# Fitting a minibinder to uridine kinase

How can a small helical protein cover a hydrophobic surface while accommodating the charges around it? That is the problem at this site on uridine kinase from Actinomycetota, where leucines and valines from helices and strands lie close to arginines and aspartates.

Target sequence, possibly one domain of the enzyme: MRLVASHDGRVRVLVDGAPPTRPADLADALVDPLRALGRPVSRVHADDFLRPASVRFEHGRHDPDAYLEDRLDAGALGREVLDLFASRGRFLPTLWDAVADRSTRAAYVDVPGRAVLVLDGSLLLGRWLDADLTVHLTVRAATLARRTPEQDRWTLPAFARYDAETTPTQVADVVVHVDDPRHPALASGGW

Starting binder, with two helices: MDDYEAQKYYFKIIARALVKYAEFKAENPGRAGREEAREAFEELVREANEEEREWIRRRRRRR

In silico complex, binder last:
């Protein structure tokens, strides 16, 4: 039984990938072809739903376990974006400005039937975030390490844990291999 | 075209395939419909990859 069904033909798309895979770029590329089909499209970034710095850095600034477990306000993202969009055609577009470390105070947005919401981010699968189509962008571990800026390499154990525990290449509907940025290859997920 | 621009170009191709997959999946709910959508999507992936290879070969020959 589905946990939450789309209402009035609304669809939620989730594009998940480590930062060097550029999930926002794929999410943005979906907008024009969806609008060409007459579907209104809303873009949401998971990075606008991070928890306050006091929570994210409770165990230090460079704790990979906190990066995996404590960074994203998955509860708010699920309730205020994904579930509300499906059930009521309404969603909160942003919650938290992580740079300024304060609420964005955004107003809720109402959308018509047949609207599509496209959410991008990292470490999104395995969190009870109910979506209608999930896409995971992947690279080999060596490629990820090479493409991760030095100041962010402390996060690599979080992505290794994610791969081992959540198995995003098995649970996503679609997997996109981006080891060669000039020749991304599509594959179906764990079907 | 640098690596960033190349990836964005191919993301547009991938996005068209994903849109077709999503629409087919929505029209065919349930497991059997998802399996048919998967097969259609895999064919689109093969076609996109073949078009990419031919485009690259033509550019290399022009050098």
């Amino acid at each position: 039984m589905r946990l939450v069904a789309s209402h009035d033909g609304r669809v939620r798309v989730l594009v998940d990938g480590a930062p060097p895979t550029r999930p926002a770029d794929l999410a943005d590329a979906l907008v024009d072809p969806l609008r060409a089909l007459g579907r209104p499209v809303s873009r949401v970034h998971a990075d606008d739903f991070l928890r306050p710095a006091s929570v994210r850095f409770e165990h230090g600034r460079h704790d990979p376990d906190a990066y995996l477990e404590d960074r994203l306000d998955a509860g708010a993202l699920g309730r205020e974006v994904l579930d509300l969009f499906a059930s009521r055609g309404r969603f909160l577009p942003t919650l938290w400005d992580a740079v300024a470390d304060r609420s964005t105070r955004a107003a809720y947005v109402d959308v018509p039937g047949r609207a599509v919401l496209v959410l991008d981010g990292s470490l999104l699968l395995g969190r009870w975030l109910d979506a209608d189509l999930t896409v995971h962008l992947t690279v080999r571990a060596a490629t990820l390490a090479r493409r991760t800026p030095e100041q962010d390499r402390w996060t690599l154990p979080a992505f290794a844990r994610y791969d081992a525990e959540t198995t995003p290449t098995q649970v996503a509907d679609v997997v996109v291999h981006v080891d060669d940025p000039r020749h991304p290859a599509l594959a179906s997920g764990g079907w | 075209m640098d690596d960033y621009e190349a990836q964005k170009y191919y993301f547009k191709i991938i996005a068209r395939a994903l849109v077709k997959y999503a629409e087919f999946k929505a029209e065919n709910p349930g497991r059997a419909g998802r399996e048919e959508a998967r097969e259609a999507f895999e064919e689109l992936v093969r076609e996109a990859n073949e078009e990419e290879r031919e485009w690259i070969r033509r550019r290399r020959r022009r050098r």

All structures and outcomes here are computed predictions, untested by experiment. Each mutant is built on and compared with the current lead, the best design so far. Substitutions are always in the binder, and target residues are marked as such.

## The charged edge and the flanks

Mutant 1. What do K8R and E42M do? K8, on the first helix, grazes target D25, while E42, on the second, has no lasting contact.

Prediction: The pair is tolerated, and the lead is unchanged. R8 forms a salt bridge with target D25 but also approaches target R22, so attraction and repulsion may cancel. M42 finds no partner.

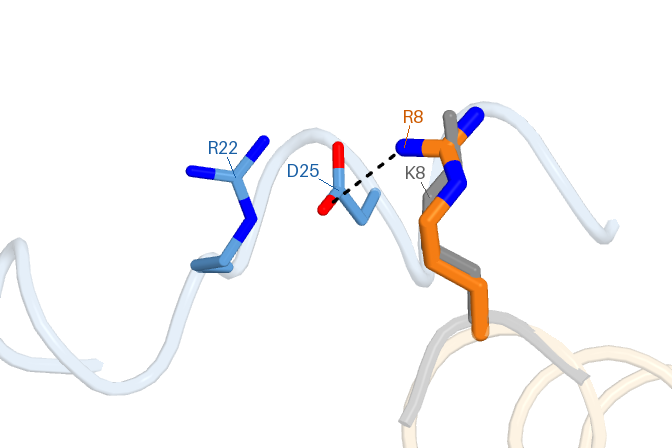
K8R with target R22 and D25, showing the old side chain in gray, the new in orange and target residues in blue. These views use one predicted model apiece and draw its polar contacts as dashes; the text follows the consensus of the predictions, so the two can differ.

Mutant 2. How do Y4E, E23Y and V45L fare? Y4 lies against target R22 and hydrogen-bonds to it, E23 rests on target L37, and V45 brushes target L186.

Prediction: They are neutral overall and are not kept. E4 makes a salt bridge with target R22, Y23 stays on target L37, and L45 settles against target L186. Binder K8 now sits near target R22, a repulsion that may offset any gain.

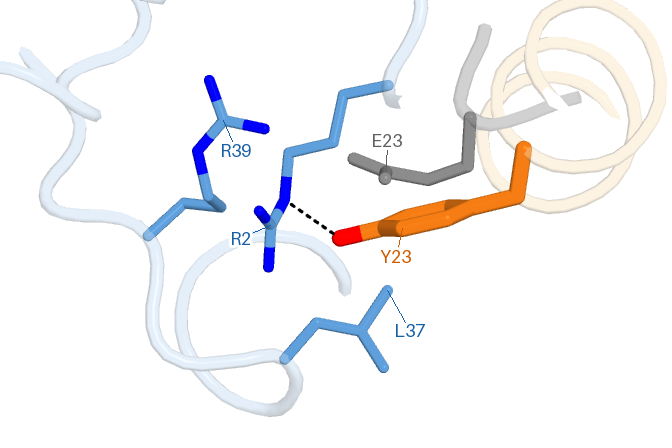
E23Y with target R2, L37 and R39.

Mutant 3. What follows from D3P and Y21I? Early in the first helix, D3 touches target P181 and pairs with target R182. Farther along, Y21 covers target L133, V174 and W191.

Prediction: The combination is advantageous and becomes the current lead. P3 keeps target P181 without the salt bridge, I21 keeps only target V174, and binder F24 reaches target W191. A smaller side chain at 21 may let the helix seat better, though neither substitution is isolated.

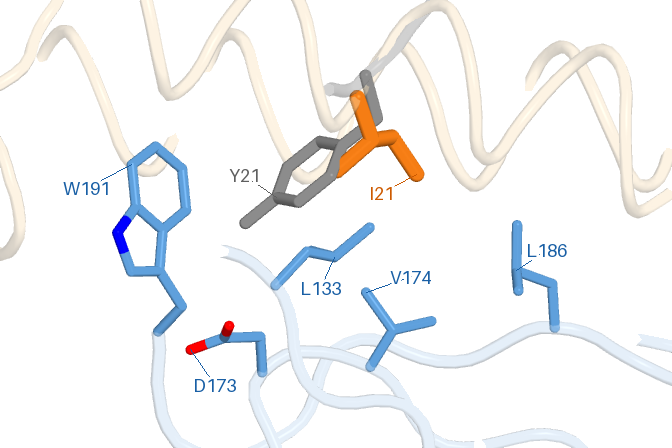
Y21I with target L133, V174 and W191.

## The central face of the first helix

Mutant 4. What happens with Y10G and F11Y? Y10 leans on target R182 and P184, and F11 sits among target D25, L26, L137, V178 and P184.

Prediction: This mutant is tolerated but does not replace the lead. Y11 preserves the ring's contacts and hydrogen-bonds to the backbone of target T21. That may compensate for G10, which only skims target P184.

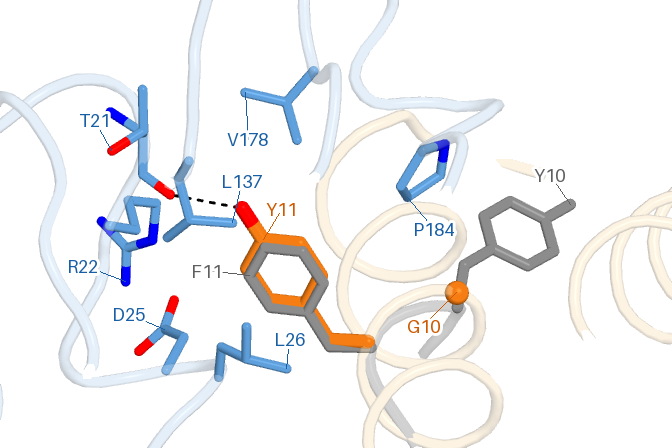
F11Y and Y10G with target T21, D25, L26, L137, V178 and P184.

Mutant 5. What is the effect of A15K with A26M? A15 lies against target A29 and L30, whereas A26 has no regular partner.

Prediction: The pair is severely damaging and is discarded. No reliable binding arrangement emerges, so new contacts are unknown. A long, charged lysine probably cannot fit where alanine meets the target helix.

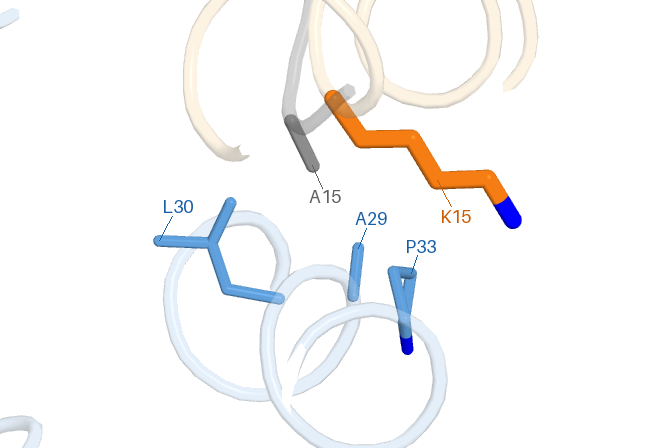
A15K with target A29, L30 and P33.

Mutant 6. How does the binder respond to F11L and E42Q? F11 contacts target D25, L26, L137, V178 and P184, and E42 just reaches target S188.

Prediction: The change is damaging, so the lead stands. L11 loses target L137 and V178, and Q42 makes no stable contact. Although binder I14 gains target V176, leucine seems too small for a space that phenylalanine or tyrosine can fill.

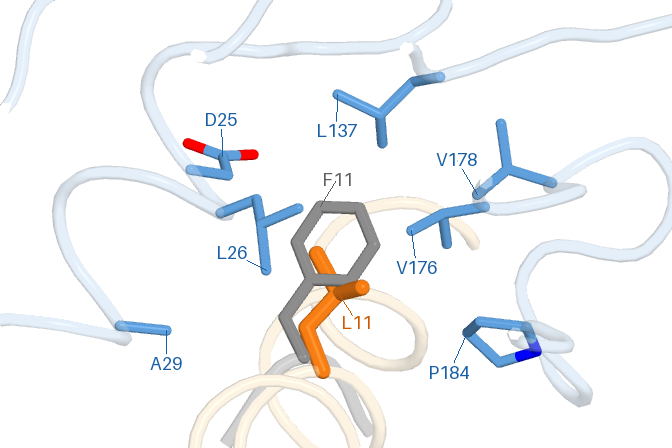
F11L with target D25, L26, L137, V178 and P184.

Mutant 7. What about Q7N with A15M? Q7 touches target V178 and P181 and hydrogen-bonds to the backbones of target T21 and P181, the latter through its own backbone. A15 faces target A29 and L30.

Prediction: These are strongly damaging and are dropped, with no dependable placement of the binder. As with lysine, bulk at 15 is a plausible cause, even though methionine is nonpolar. The shorter N7 might also fall short of target T21.

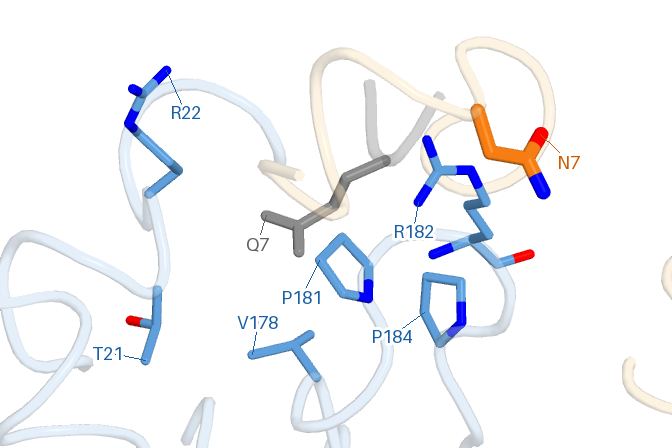
Q7N, overlaid on the earlier design's pose, with target T21, V178 and P181.

## The ends of the first helix and their neighbors

Mutant 8. What comes of Y4F, E23L and A37L? Y4 rests on target R22, while E23 now only grazes target L37 and A37 brushes target W191.

Prediction: The set is highly advantageous and gives a new lead. The binder shifts, placing L23 against the target loop of A5, S6 and H7. F4 stays on target R22, binder L37 skims target D173, and I14 and I21 gain target V176 and L133, respectively. Removing the charge at 23 may ease packing against the loop, but the credit cannot be divided.

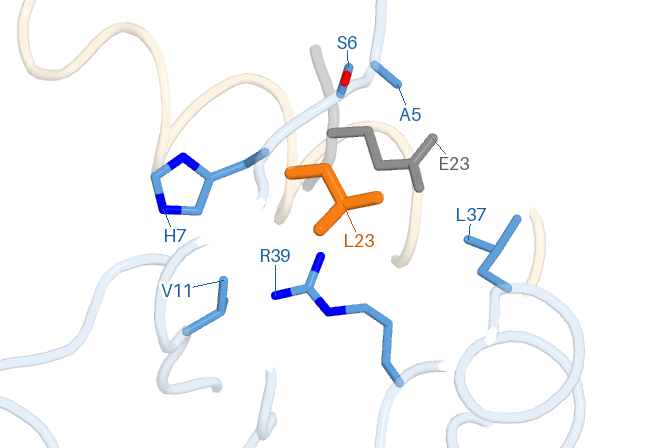
E23L with target A5, S6, H7 and L37.

Mutant 9. Where do I21F and A26L take the design? I21 touches target L133, and A26 now nestles against target H7, V11 and D132.

Prediction: They are damaging and are not adopted. F21 adds target V174 and W191, but binder L26 retains only target V11, and neighbors at 22, 23 and 24 lose contacts as the binder moves. The larger side chains may pry this end of the helix away.

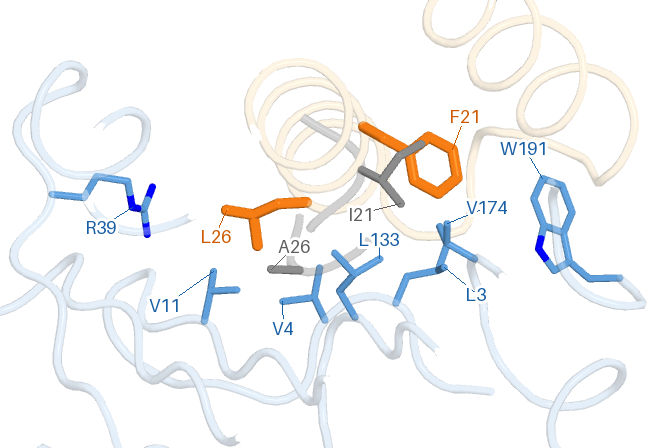
A26L and I21F with target V11, L133, V174 and W191.

Mutant 10. What do A6D and L44I bring? A6 sits against target R182, and L44, on the second helix, lightly touches target L3.

Prediction: The result is very damaging, leaving the lead in place. D6 forms a salt bridge with target R182, and I44 has no steady partner. The binder shifts, losing Q7's hydrogen bond to target T21 and packing against target H7 and V11. The new ion pair may come at the expense of fit elsewhere.

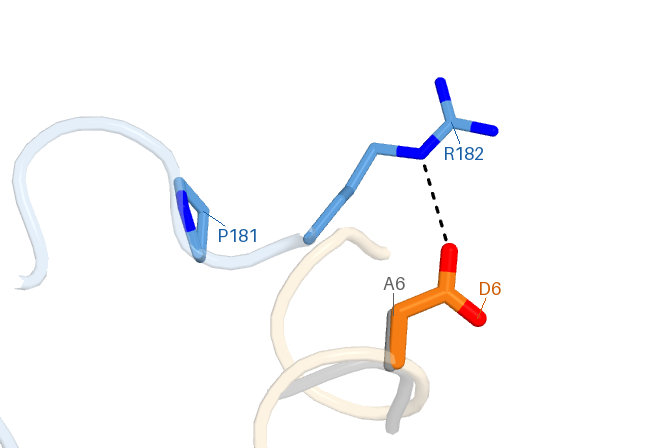
A6D with target P181 and R182.

Mutant 11. How do P3D and I14V play out? P3 contacts target P181 and R182, and I14, in mid-helix, contacts target V176.

Prediction: Together they are advantageous, and both carry forward. D3 restores the salt bridge to target R182, and V14 touches target L26 and V176. Binder Y10 gains target V176 and a hydrogen bond to the backbone of target H177, while Q7 loses contacts. Valine may let the helix settle differently. Since improvements accompany both directions of the swap at 3, the preference there is unresolved.

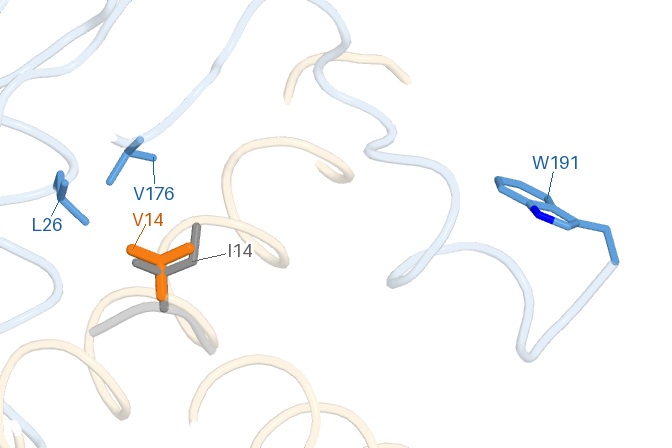
I14V with target L26, V176 and W191.

## The surface over the target's strands

Mutant 12. What results from Q7E, L18I and E52T? Q7 shares a backbone hydrogen bond with target P181, L18 lies among target L26, L30, V135 and V174, and E52 has no lasting contact.

Prediction: This mutant is heavily damaging and is set aside. E7 forms salt bridges with target R22 and R147, but I18 loses target V174, and T52 remains unengaged. The binder moves, breaking Y10's bond to target H177. Isoleucine, which branches nearer the backbone, may fit poorly, and E7 may pull the helix out of position.

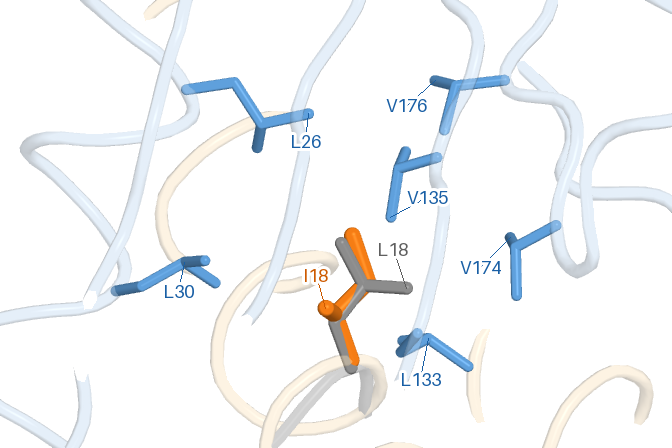
L18I with target L26, L30, V135 and V174.

Mutant 13. What if Y10G is paired with E52T? Y10 now lies on target V176, H183 and L186 and bonds to the backbone of target H177. E52 still lacks a partner.

Prediction: The pair is damaging and is not retained. In a shifted complex, G10 only brushes target P184, and T52 target P184 and L186. Glycine may cost more than in mutant 4 because Y10 now does more, and F11Y is not there to compensate.

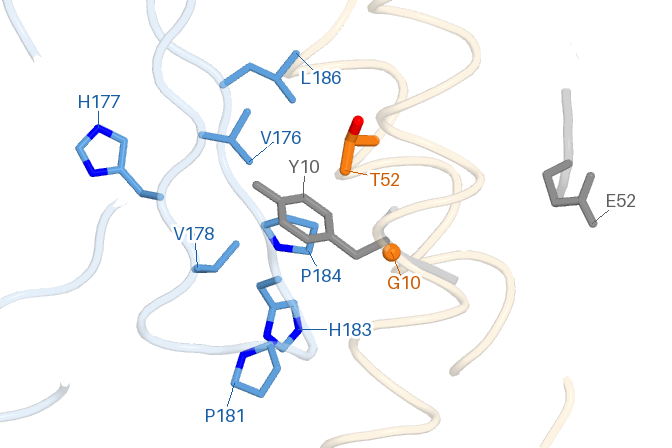
Y10G and E52T with target V176, H177, H183, P184 and L186.

Mutant 14. How do L18I, K25R and R58E compare with the lead? L18 meets target L26, L30, V135 and V174. K25 bonds to the backbone of target D132 and pairs with target D173, while R58 has no regular contact.

Prediction: They are strongly damaging, and the lead holds. I18 again misses target V174 as the binder shifts. R25 keeps the salt bridge and touches target W191 but loses the backbone bond, and E58 stays free. The recurrence casts suspicion on isoleucine's shape, without isolating it.

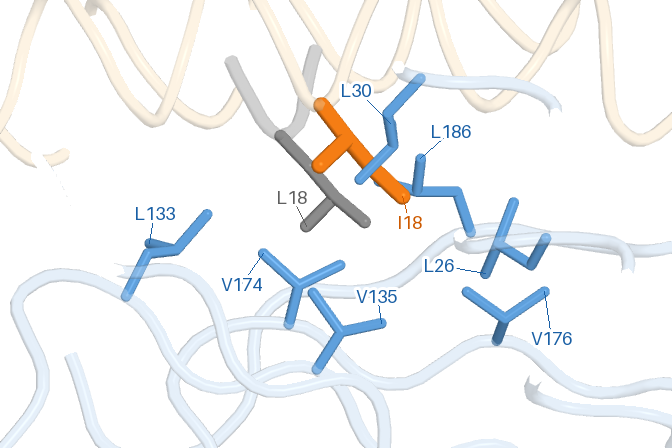
L18I with target L26, L30, V135, V174 and L186.

Mutant 15. What do L18Y and A40F do? L18 spans target L26, L30, V135 and V174, and A40, on the second helix, makes no stable contact.

Prediction: The combination is severely damaging and is rejected, yielding no trustworthy complex. Tyrosine is probably too large and polar for this hydrophobic cluster, though F40 could also disturb the binder's fold.

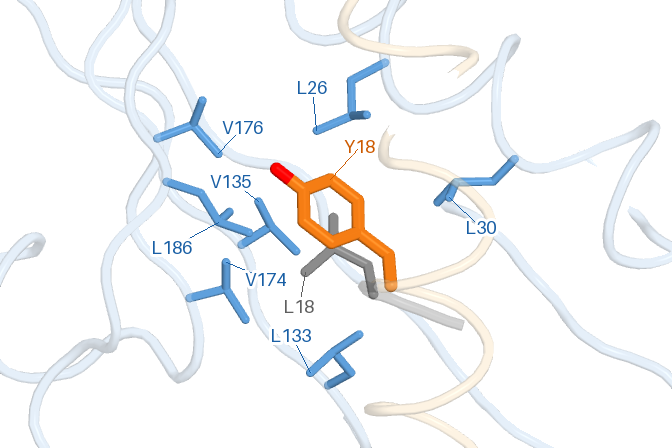
L18Y with target L26, L30, V135 and V174.

## The whole interface

The best design is mutant 11, which differs from the start by Y4F, I14V, Y21I, E23L and A37L. Together these are predicted to be highly advantageous, and the interface is modelled with confidence.

Final sequence: MDDFEAQKYYFKIVARALVKIALFKAENPGRAGREELREAFEELVREANEEEREWIRRRRRRR

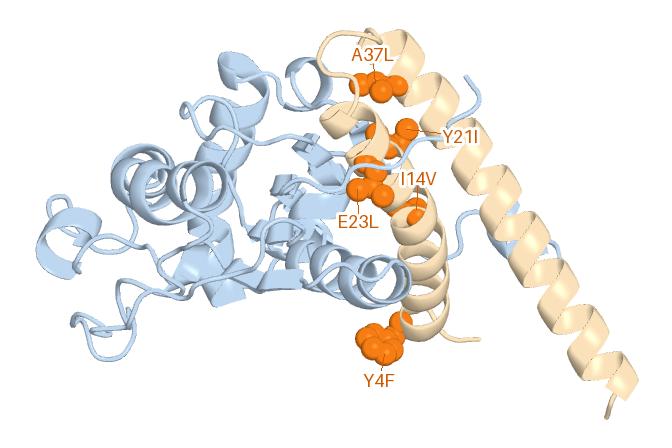
The final complex, with the target pale blue, the binder pale orange and side chains that differ from the start as orange spheres.

Because substitutions always come in groups, preferences at single positions are inferences. The predictions favor a closely fitted hydrophobic face on the binder's first helix: an aromatic ring at 11, a compact valine at 14, alanine at 15 and leucine at 18. Toward the helix's far end, they favor isoleucine over an aromatic at 21, leucine at 23 and a small residue at 26. Around this face, Y10 and K25 bond to the target backbone, and D3 pairs with target R182.

The predictions argue against bulk at 15, isoleucine or tyrosine at 18, and removing the ring at 11 or a well-engaged ring at 10. They also discourage acids at 6 and 7, whose new salt bridges accompany a shifted binder and lost contacts elsewhere.